Student: A tryptophan on a strand stands out in this binding site, which belongs to a DUF2703 domain-containing protein from Euryarchaeota.

The target sequence is: MKRNLIIEWKHIGTTVTGTCERCSLTGGAILDVLEDLQPYFRQKNITARFRETVLPDSQIDESNQVLINGVPLEEYLSGAEVVQTPCCSCACITGQDEAECRAIDVGDERYEAIPPDLLKQVIIGVVESWEAPCSCGCDCGPDMKCE

The starting 63-residue minibinder is: NQEEEEEFYLEVEEILKGEVGTLIIDLGDKLTKKERETFKKLYKERNFKKLKKFIKYLKKKHQ

Predicted structure:
């Protein structure tokens, strides 16, 4: 059975013209990981897609978000919290004296850009979950079985 | 100027609607090593003017 893996990267438009280091690192990590995993995807009959969604500058708080089939990456990370941290490159790009950019706290680690190894681990975990006999999200209601 | 900036953003939106990041994945084995490296370099640099030209080249070559 052929499955689709859609990685969406949402970011403000400055990442297409500007100097946002967090976004540049995240976009590069996604590209590198998806390319590295191509043999794995072929073995599993998976089609991978990489979509970019440009956000208006007013949505900077949502910038640099990564979604896997519509689900935010941090939902797959135990104990993860989304935080806003000072972001000098985006402050310069948006013309604001102060700007904060999205980061993810996992325990004592703070990820301003998504590391390739972390992204790869999450993607593999998602794909491996699809091998369950019931290929649902396991939110099937009281009469459904997800085994 | 402002008009040139707006035109540039419209060109970038057109490129991104084409899921340009997916293109290197789909063309995979068809691309030479140098072509893959050039694409990744331009993509990571966000050099969309050169990237747009390079995409046209790749699509024409690998129709």
């Amino acid at each position: 059975m052929k499955r689709n893996l859609i990685i969406e990267w949402k970011h403000i438009g400055t990442t297409v013209t500007g100097t946002c280091e967090r976004c540049s690192l995240t976009g590069g990590a996604i590209l590198d990981v998806l390319e590295d995993l191509q043999p794995y995807f072929r073995q599993k009959n998976i089609t991978a897609r990489f979509r970019e969604t440009v956000l208006p500058d007013s949505q900077i708080d949502e910038s640099n978000q990564v979604l896997i089939n519509g689900v935010p990456l941090e939902e797959y990370l135990s104990g993860a919290e989304v935080v806003q941290t000072p972001c000098c490159s985006c402050a310069c790009i948006t013309g604001q004296d102060e700007a904060e950019c999205r980061a993810i706290d996992v325990g004592d680690e703070r990820y301003e850009a998504i590391p390739p190894d972390l992204l790869k681990q999450v993607i593999i975990g998602v794909v491996e979950s699809w091998e369950a006999p019931c290929s649902c999200g396991c939110d099937c209601g009281p009469d459904m079985k997800c085994e | 100027n402002q008009e040139e900036e707006e035109e540039f953003y419209l060109e970038v939106e057109e490129i991104l609607k084409g899921e340009v990041g997916t293109l290197i994945i789909d063309l995979g084995d068809k691309l030479t090593k140098k072509e893959r490296e050039t694409f990744k370099k331009l993509y990571k640099e966000r050099n969309f003017k050169k990237l747009k030209k390079f995409i046209k080249y790749l699509k024409k070559k690998h129709q």

What holds them together?

Tutor: Every structure and outcome here comes from prediction, not measurement. On the target, Trp9, Arg49, Phe50 and Glu52 lie on strands, while Leu31, Asp32, Glu35, Gln38 and Arg42 are helical. The binder lays its first two helices across this surface. Each candidate carries substitutions in the binder and is compared with the baseline, the best design so far.

Student: Does Phe8→Tyr + Tyr43→Met leave the predicted affinity intact?

Tutor: No, predicted affinity drops sharply, and the baseline stays. Tyr43, on the binder's second helix, rests against target Leu31, Phe50 and Glu52 and hydrogen-bonds to that glutamate, while Phe8 on the first helix only grazes target Val16. The candidate cannot be placed reliably. Losing the tyrosine's ring and hydroxyl is a plausible cause, but the substitutions are not separated.

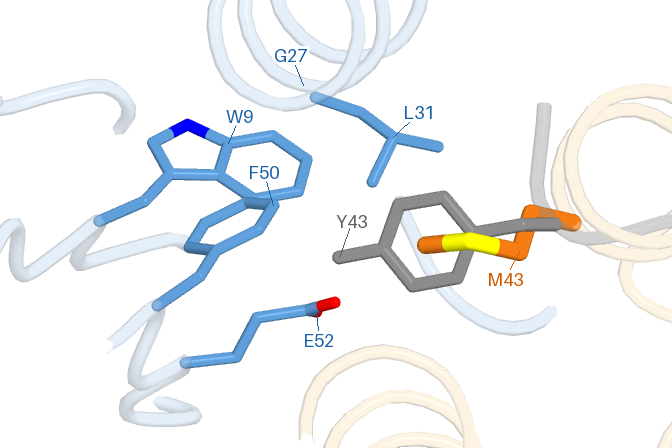
Tyr43→Met is overlaid on the earlier pose near target Trp9, Leu31, Phe50 and Glu52, with the old side chain gray, the new one orange and target residues blue. Dashes in these pictures mark polar contacts in a single prediction; a bond that most other predictions lack is treated as absent in the text.

Student: Say what Ile24→Phe does to the interaction with the target.

Tutor: It tightens the predicted interaction and enters the baseline. On the first helix, isoleucine hardly reaches target Leu31 and Glu35, whereas phenylalanine settles against them, probably filling spare room. Binder Gly18 also gains a backbone hydrogen bond with target Glu52, though some packing on target Arg51 and Glu52 is lost.

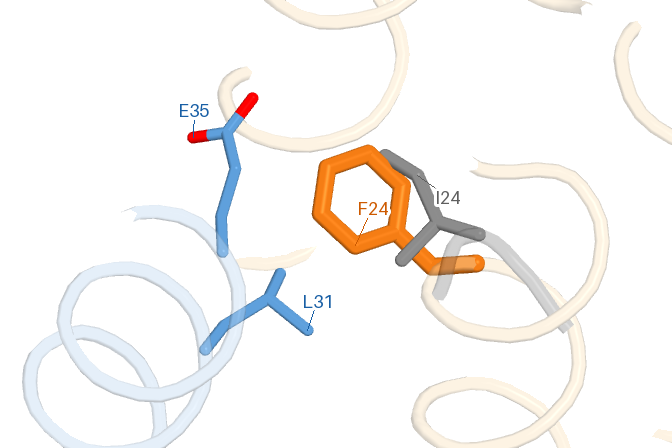
Ile24→Phe is shown beside target Leu31 and Glu35.

Student: Would ordering Thr22→Phe + Lys40→Tyr give me a better binder than I have now?

Tutor: No, a far worse one is predicted, so neither is kept. Thr22 on the first helix hydrogen-bonds to the backbone of target Phe50, and Lys40 on the second forms salt bridges with target Asp32 and Glu35. The substitutions trade a hydroxyl and a positive charge for bulky rings, and no convincing complex emerges. Either could be responsible.

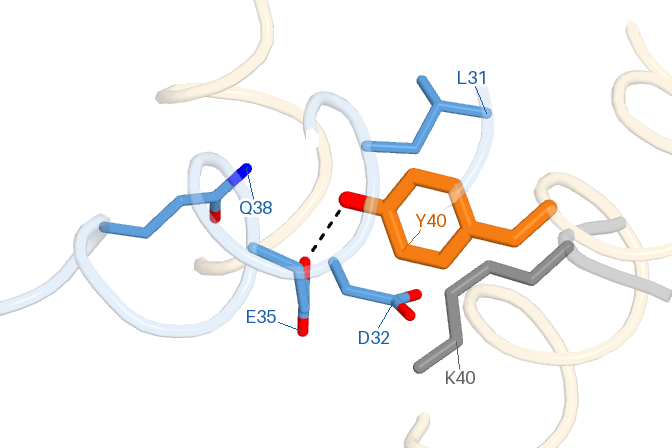
Lys40→Tyr is shown with target Leu31, Asp32, Glu35 and Gln38.

Student: Does Gly28→Leu + Lys44→Arg leave the modelled affinity intact?

Tutor: No, modelled affinity actually increases, and both are carried forward. Leu28 gives the binder's first helix a side chain that reaches target Glu35 and Gln38. Arg44, on the second helix, repeats lysine's packing on target Gly28 and salt bridge with target Asp32. Leucine's added surface seems the likelier contributor, though the pair cannot establish that.

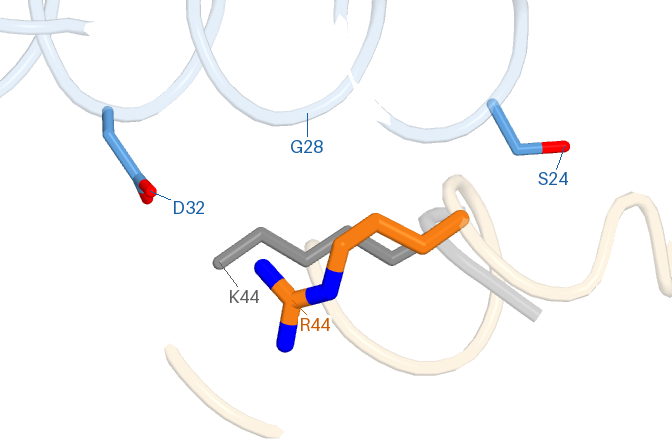
Lys44→Arg is shown near target Ser24, Gly28 and Asp32.

Student: What does Leu10→Lys + Lys17→Ala + Thr22→Asn + Lys52→Tyr do to the interaction?

Tutor: It tightens the computed interaction, and all four join the baseline. Binder Asn22 keeps the bond to target Phe50's backbone, adds one to target Arg49 and nestles against those residues; an amide can donate and accept hydrogen bonds at once. Binder Lys10 now meets target Val16, and binder Glu13 engages the target loop at Thr14 and Thr15, although binder Gly18 loses its backbone bond. The binder's Ala17 only brushes the target, and its third-helix Tyr52 makes no lasting contact. Credit belongs to the set.

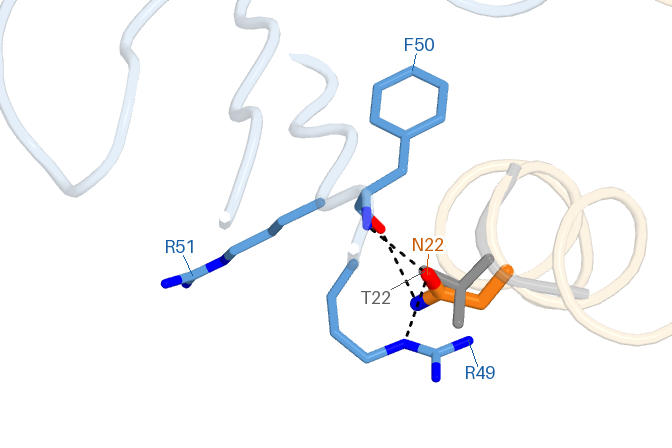
Thr22→Asn is shown against target Arg49, Phe50 and Arg51.

Student: Would ordering Leu23→Ile + Leu31→Met give me a better binder?

Tutor: No, an equivalent one is expected, so the baseline stands. These binder positions, in the first helix and the following loop, stay hydrophobic and engage the target neither before nor after.

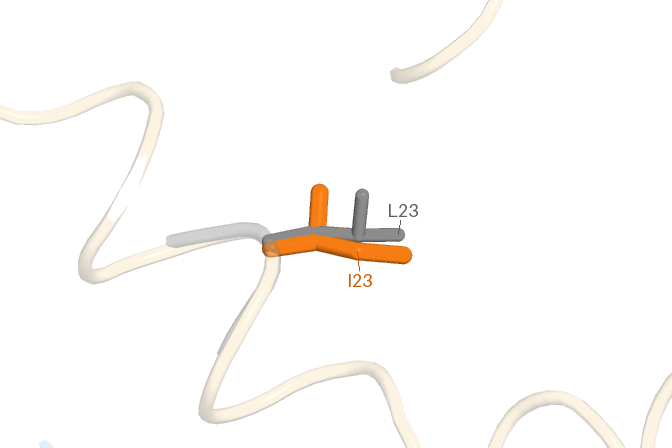
Leu23→Ile is shown with no target residue close enough to draw.

Student: Does Glu4→Leu leave the predicted affinity intact?

Tutor: Yes, predicted affinity is intact, and the baseline keeps glutamate. Neither side chain has a steady target partner from this spot early in the first helix, which may be why the charge matters little.

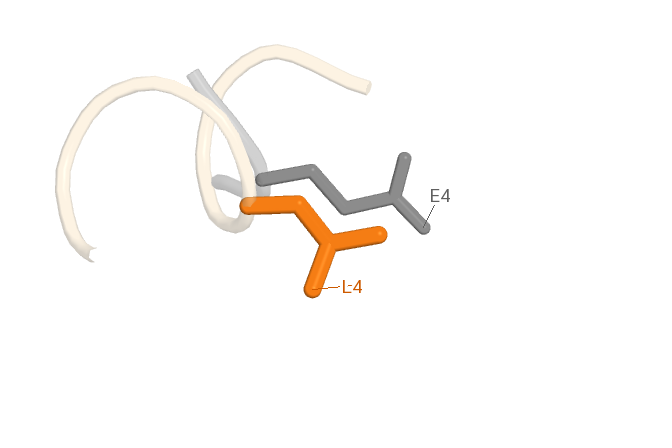
Glu4→Leu is shown without any nearby target residue.

Student: Say what Asp29→Leu + Phe39→Ala does to the interaction.

Tutor: It greatly loosens the modelled interaction and is dropped. Asp29 on the binder's first helix hydrogen-bonds to target Gln38 and pairs with the charge of target Arg42; leucine can do neither. Phe39 on the second helix covers target Leu31, which alanine fails to reach. Binder Phe24 and Ile25 lose some packing too, so both polar and hydrophobic losses may count.

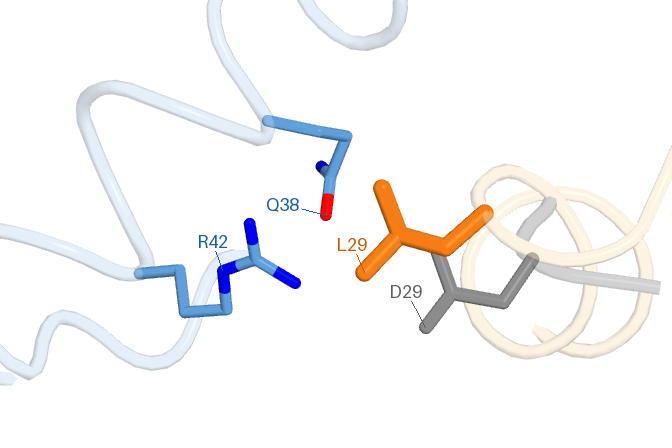
Asp29→Leu is shown facing target Gln38 and Arg42.

Student: Would Asn22→Ile give me a better binder than I have now?

Tutor: No, a far worse one is predicted, and asparagine stays. Isoleucine still leans on target Arg49 but gives up the hydrogen bonds to that residue and the target Phe50 backbone, along with the packing on Phe50. As a lone substitution, it ties the loss to this position and suggests that the strand needs a polar partner.

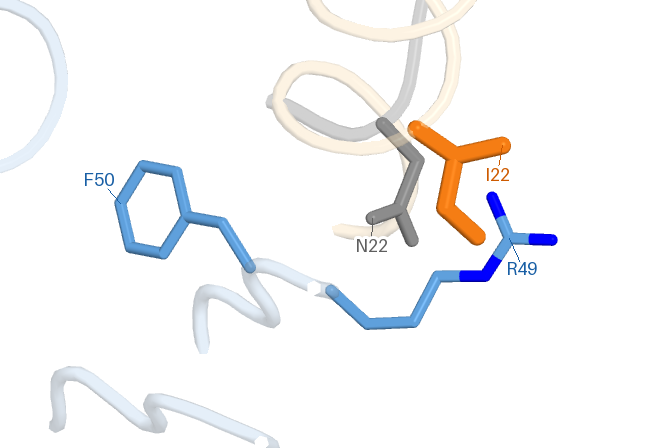
Asn22→Ile is shown beside target Arg49 and Phe50.

Student: Does going back with Asn22→Thr + Arg44→Lys leave the computed affinity intact?

Tutor: No, computed affinity falls steeply, so the baseline holds. Threonine keeps the bond to target Phe50's backbone but loses the packing there and the hydrogen bond to target Arg49. Binder Arg44 by now lies against target Ser24 and bonds to it through its own backbone; lysine returns to target Gly28 and Asp32. That restored salt bridge apparently cannot offset the combined losses.

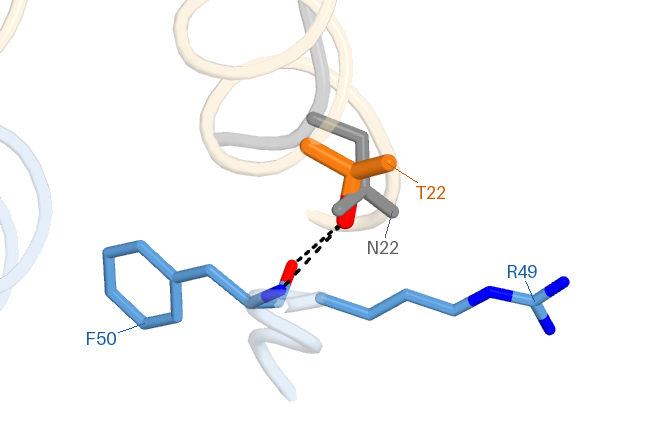
Asn22→Thr is shown with target Arg49 and Phe50.

Student: What does Ala17→Arg do to the interaction?

Tutor: Nothing notable; the predicted interaction holds, and alanine remains. Arginine stretches from the first helix to target Glu52 and Val54, but binder Glu13 lets go of target Thr14 and Thr15. Gain and loss may cancel.

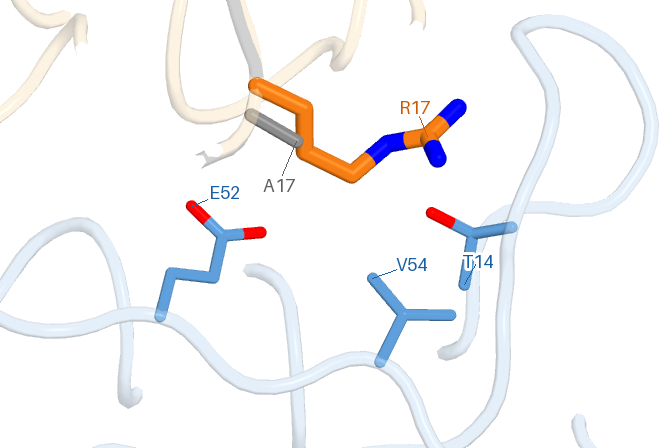
Ala17→Arg is shown near target Thr14, Glu52 and Val54.

Student: Would ordering Glu7→Lys + Gly18→Pro give me a better binder?

Tutor: Yes, a better one is predicted, and it becomes the baseline. Both sit in the first helix. Position 7 has no steady target contact either way, and proline, much like glycine, only skims the target strand from Phe50 to Glu52. The contacts do not explain the gain; a stiffer backbone or the changed charge might.

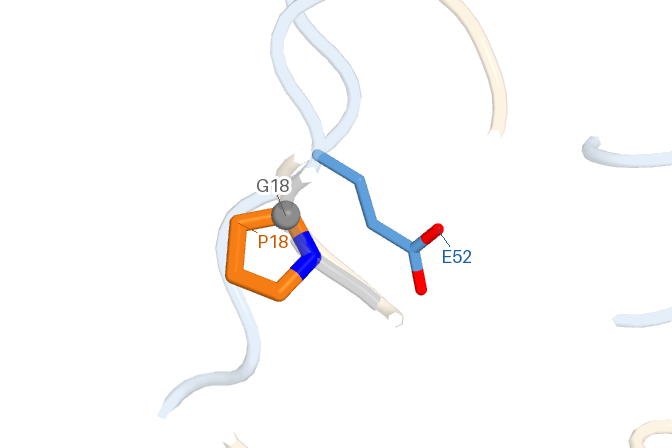
Gly18→Pro is shown beside target Glu52.

Student: Does Glu45→Gln leave the expected affinity intact?

Tutor: Yes, it is expected to stay about the same, and the baseline is unchanged. This removes a charge from the second helix at a position where neither residue engages the target.

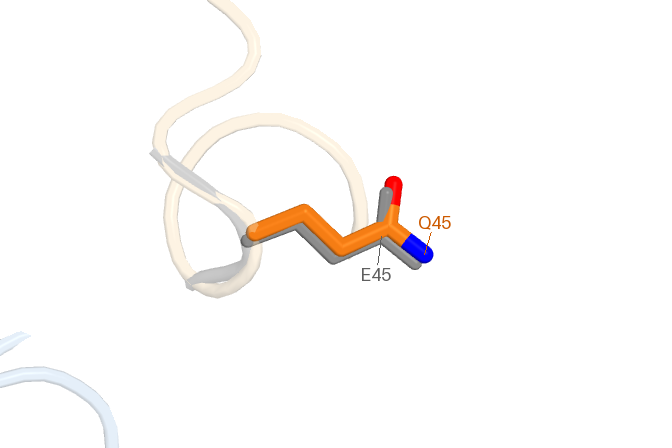
Glu45→Gln is shown with no target residue in range.

Student: Say what Val20→Asn + Gly21→Asn + Asn22→Thr + Leu23→Ile does to the interaction.

Tutor: It loosens the predicted interaction severely, and none is kept. In this stretch of the binder's first helix, Asn21 presses on target Phe50, while Thr22 touches target Arg49 without hydrogen-bonding to the strand. Contacts with the target loop around Val16 also rearrange. A side chain replacing glycine may crowd the strand, but four simultaneous changes obscure the cause.

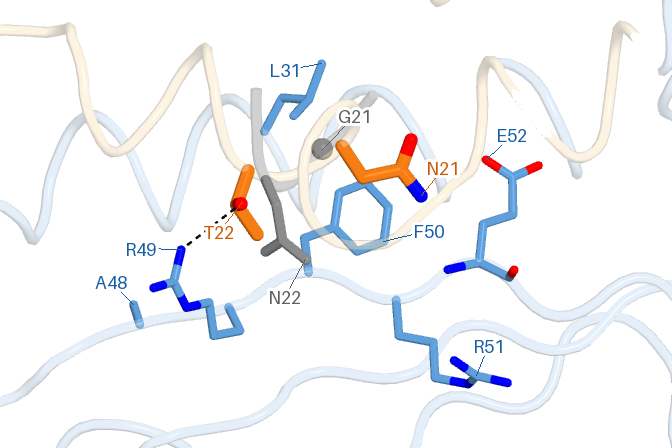
Asn22→Thr + Gly21→Asn is shown with target Leu31 and Ala48 through Glu52.

Student: Would Val20→Ile + Leu28→Gly give me a better binder?

Tutor: No, a worse one is predicted, so the baseline stays. Binder Ile20 grazes target Glu52 as valine does. Glycine abandons leucine's contact with target Glu35 and Gln38, and neighbouring binder Asp29 loses its hold on target Gln38 and Arg42. This fits the idea that leucine steadies that end of the helix, without isolating it.

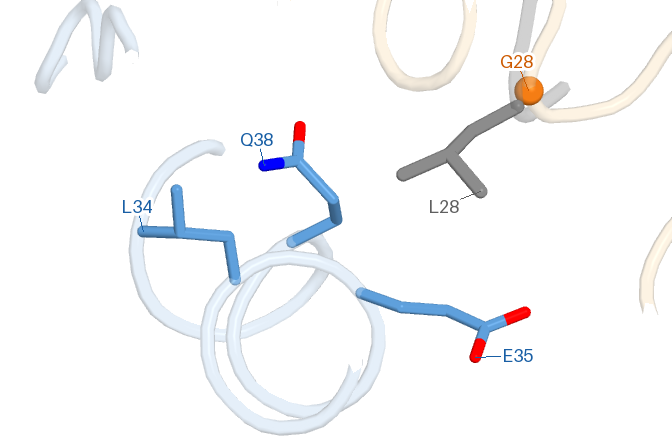
Leu28→Gly is shown near target Leu34, Glu35 and Gln38.

Student: Does Phe8→Tyr + Glu45→Gln leave the modelled affinity intact?

Tutor: No, modelled affinity drops, and the pair is set aside. Neither position holds the target before or after, though binder Asp29 loses its hydrogen bond to target Gln38. Since Glu45→Gln alone is neutral, suspicion falls on the tyrosine or the combination, but the contacts offer no direct explanation.

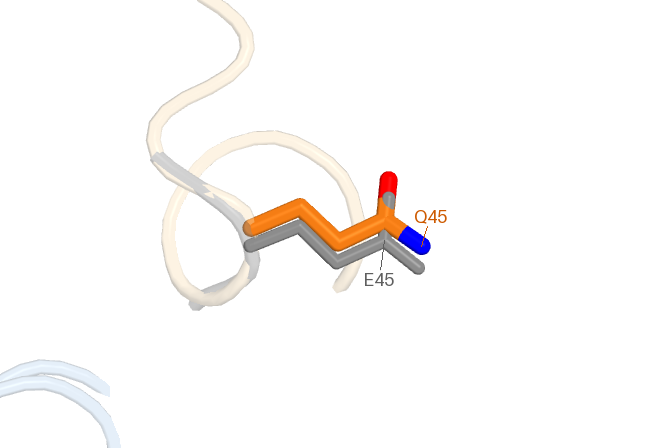
Glu45→Gln is shown without a target residue close enough to include.

Student: Which design is best overall?

Tutor: The baseline reached with Glu7→Lys + Gly18→Pro, which is predicted to bind far better than the start. It also carries Leu10→Lys + Lys17→Ala + Thr22→Asn + Ile24→Phe + Gly28→Leu + Lys44→Arg + Lys52→Tyr.

Its sequence is: NQEEEEKFYKEVEEILAPEVGNLFIDLLDKLTKKERETFKKLYRERNFKKLYKFIKYLKKKHQ

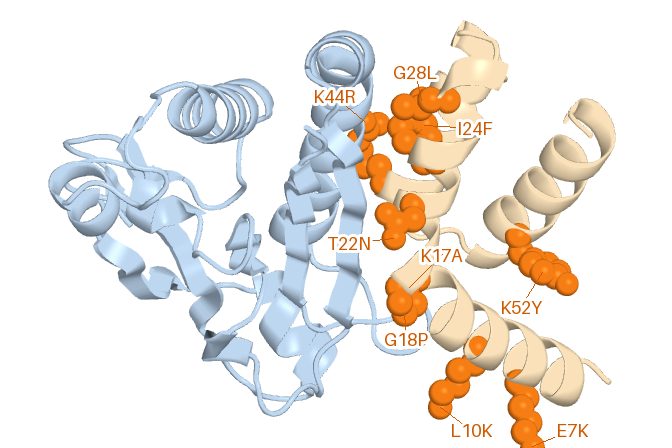
The final complex shows the target in pale blue and the binder in pale orange, with side chains that differ from the start as orange spheres.

Student: So what does this target want from a binder?

Tutor: Most clearly, the predictions favor asparagine at binder position 22, hydrogen-bonding to target Arg49 and the Phe50 backbone, and phenylalanine at 24, against target Leu31 and Glu35.

On the less direct evidence of grouped substitutions, they favor leucine at 28 against target Glu35 and Gln38, an acid at 29 for target Arg42, aromatic rings at 39 and 43 around target Leu31, and a positive charge at 40 for target Asp32 and Glu35. They also favor keeping the binder's Arg44 and its Lys7 and Pro18 pair.

They disfavor replacing those polar partners with hydrophobic side chains, shrinking the residues that cover the target helix, and possibly enlarging binder Gly21 or placing tyrosine at 8. The substitutions tried at binder positions 4, 23, 31 and 45 offer no predicted gain.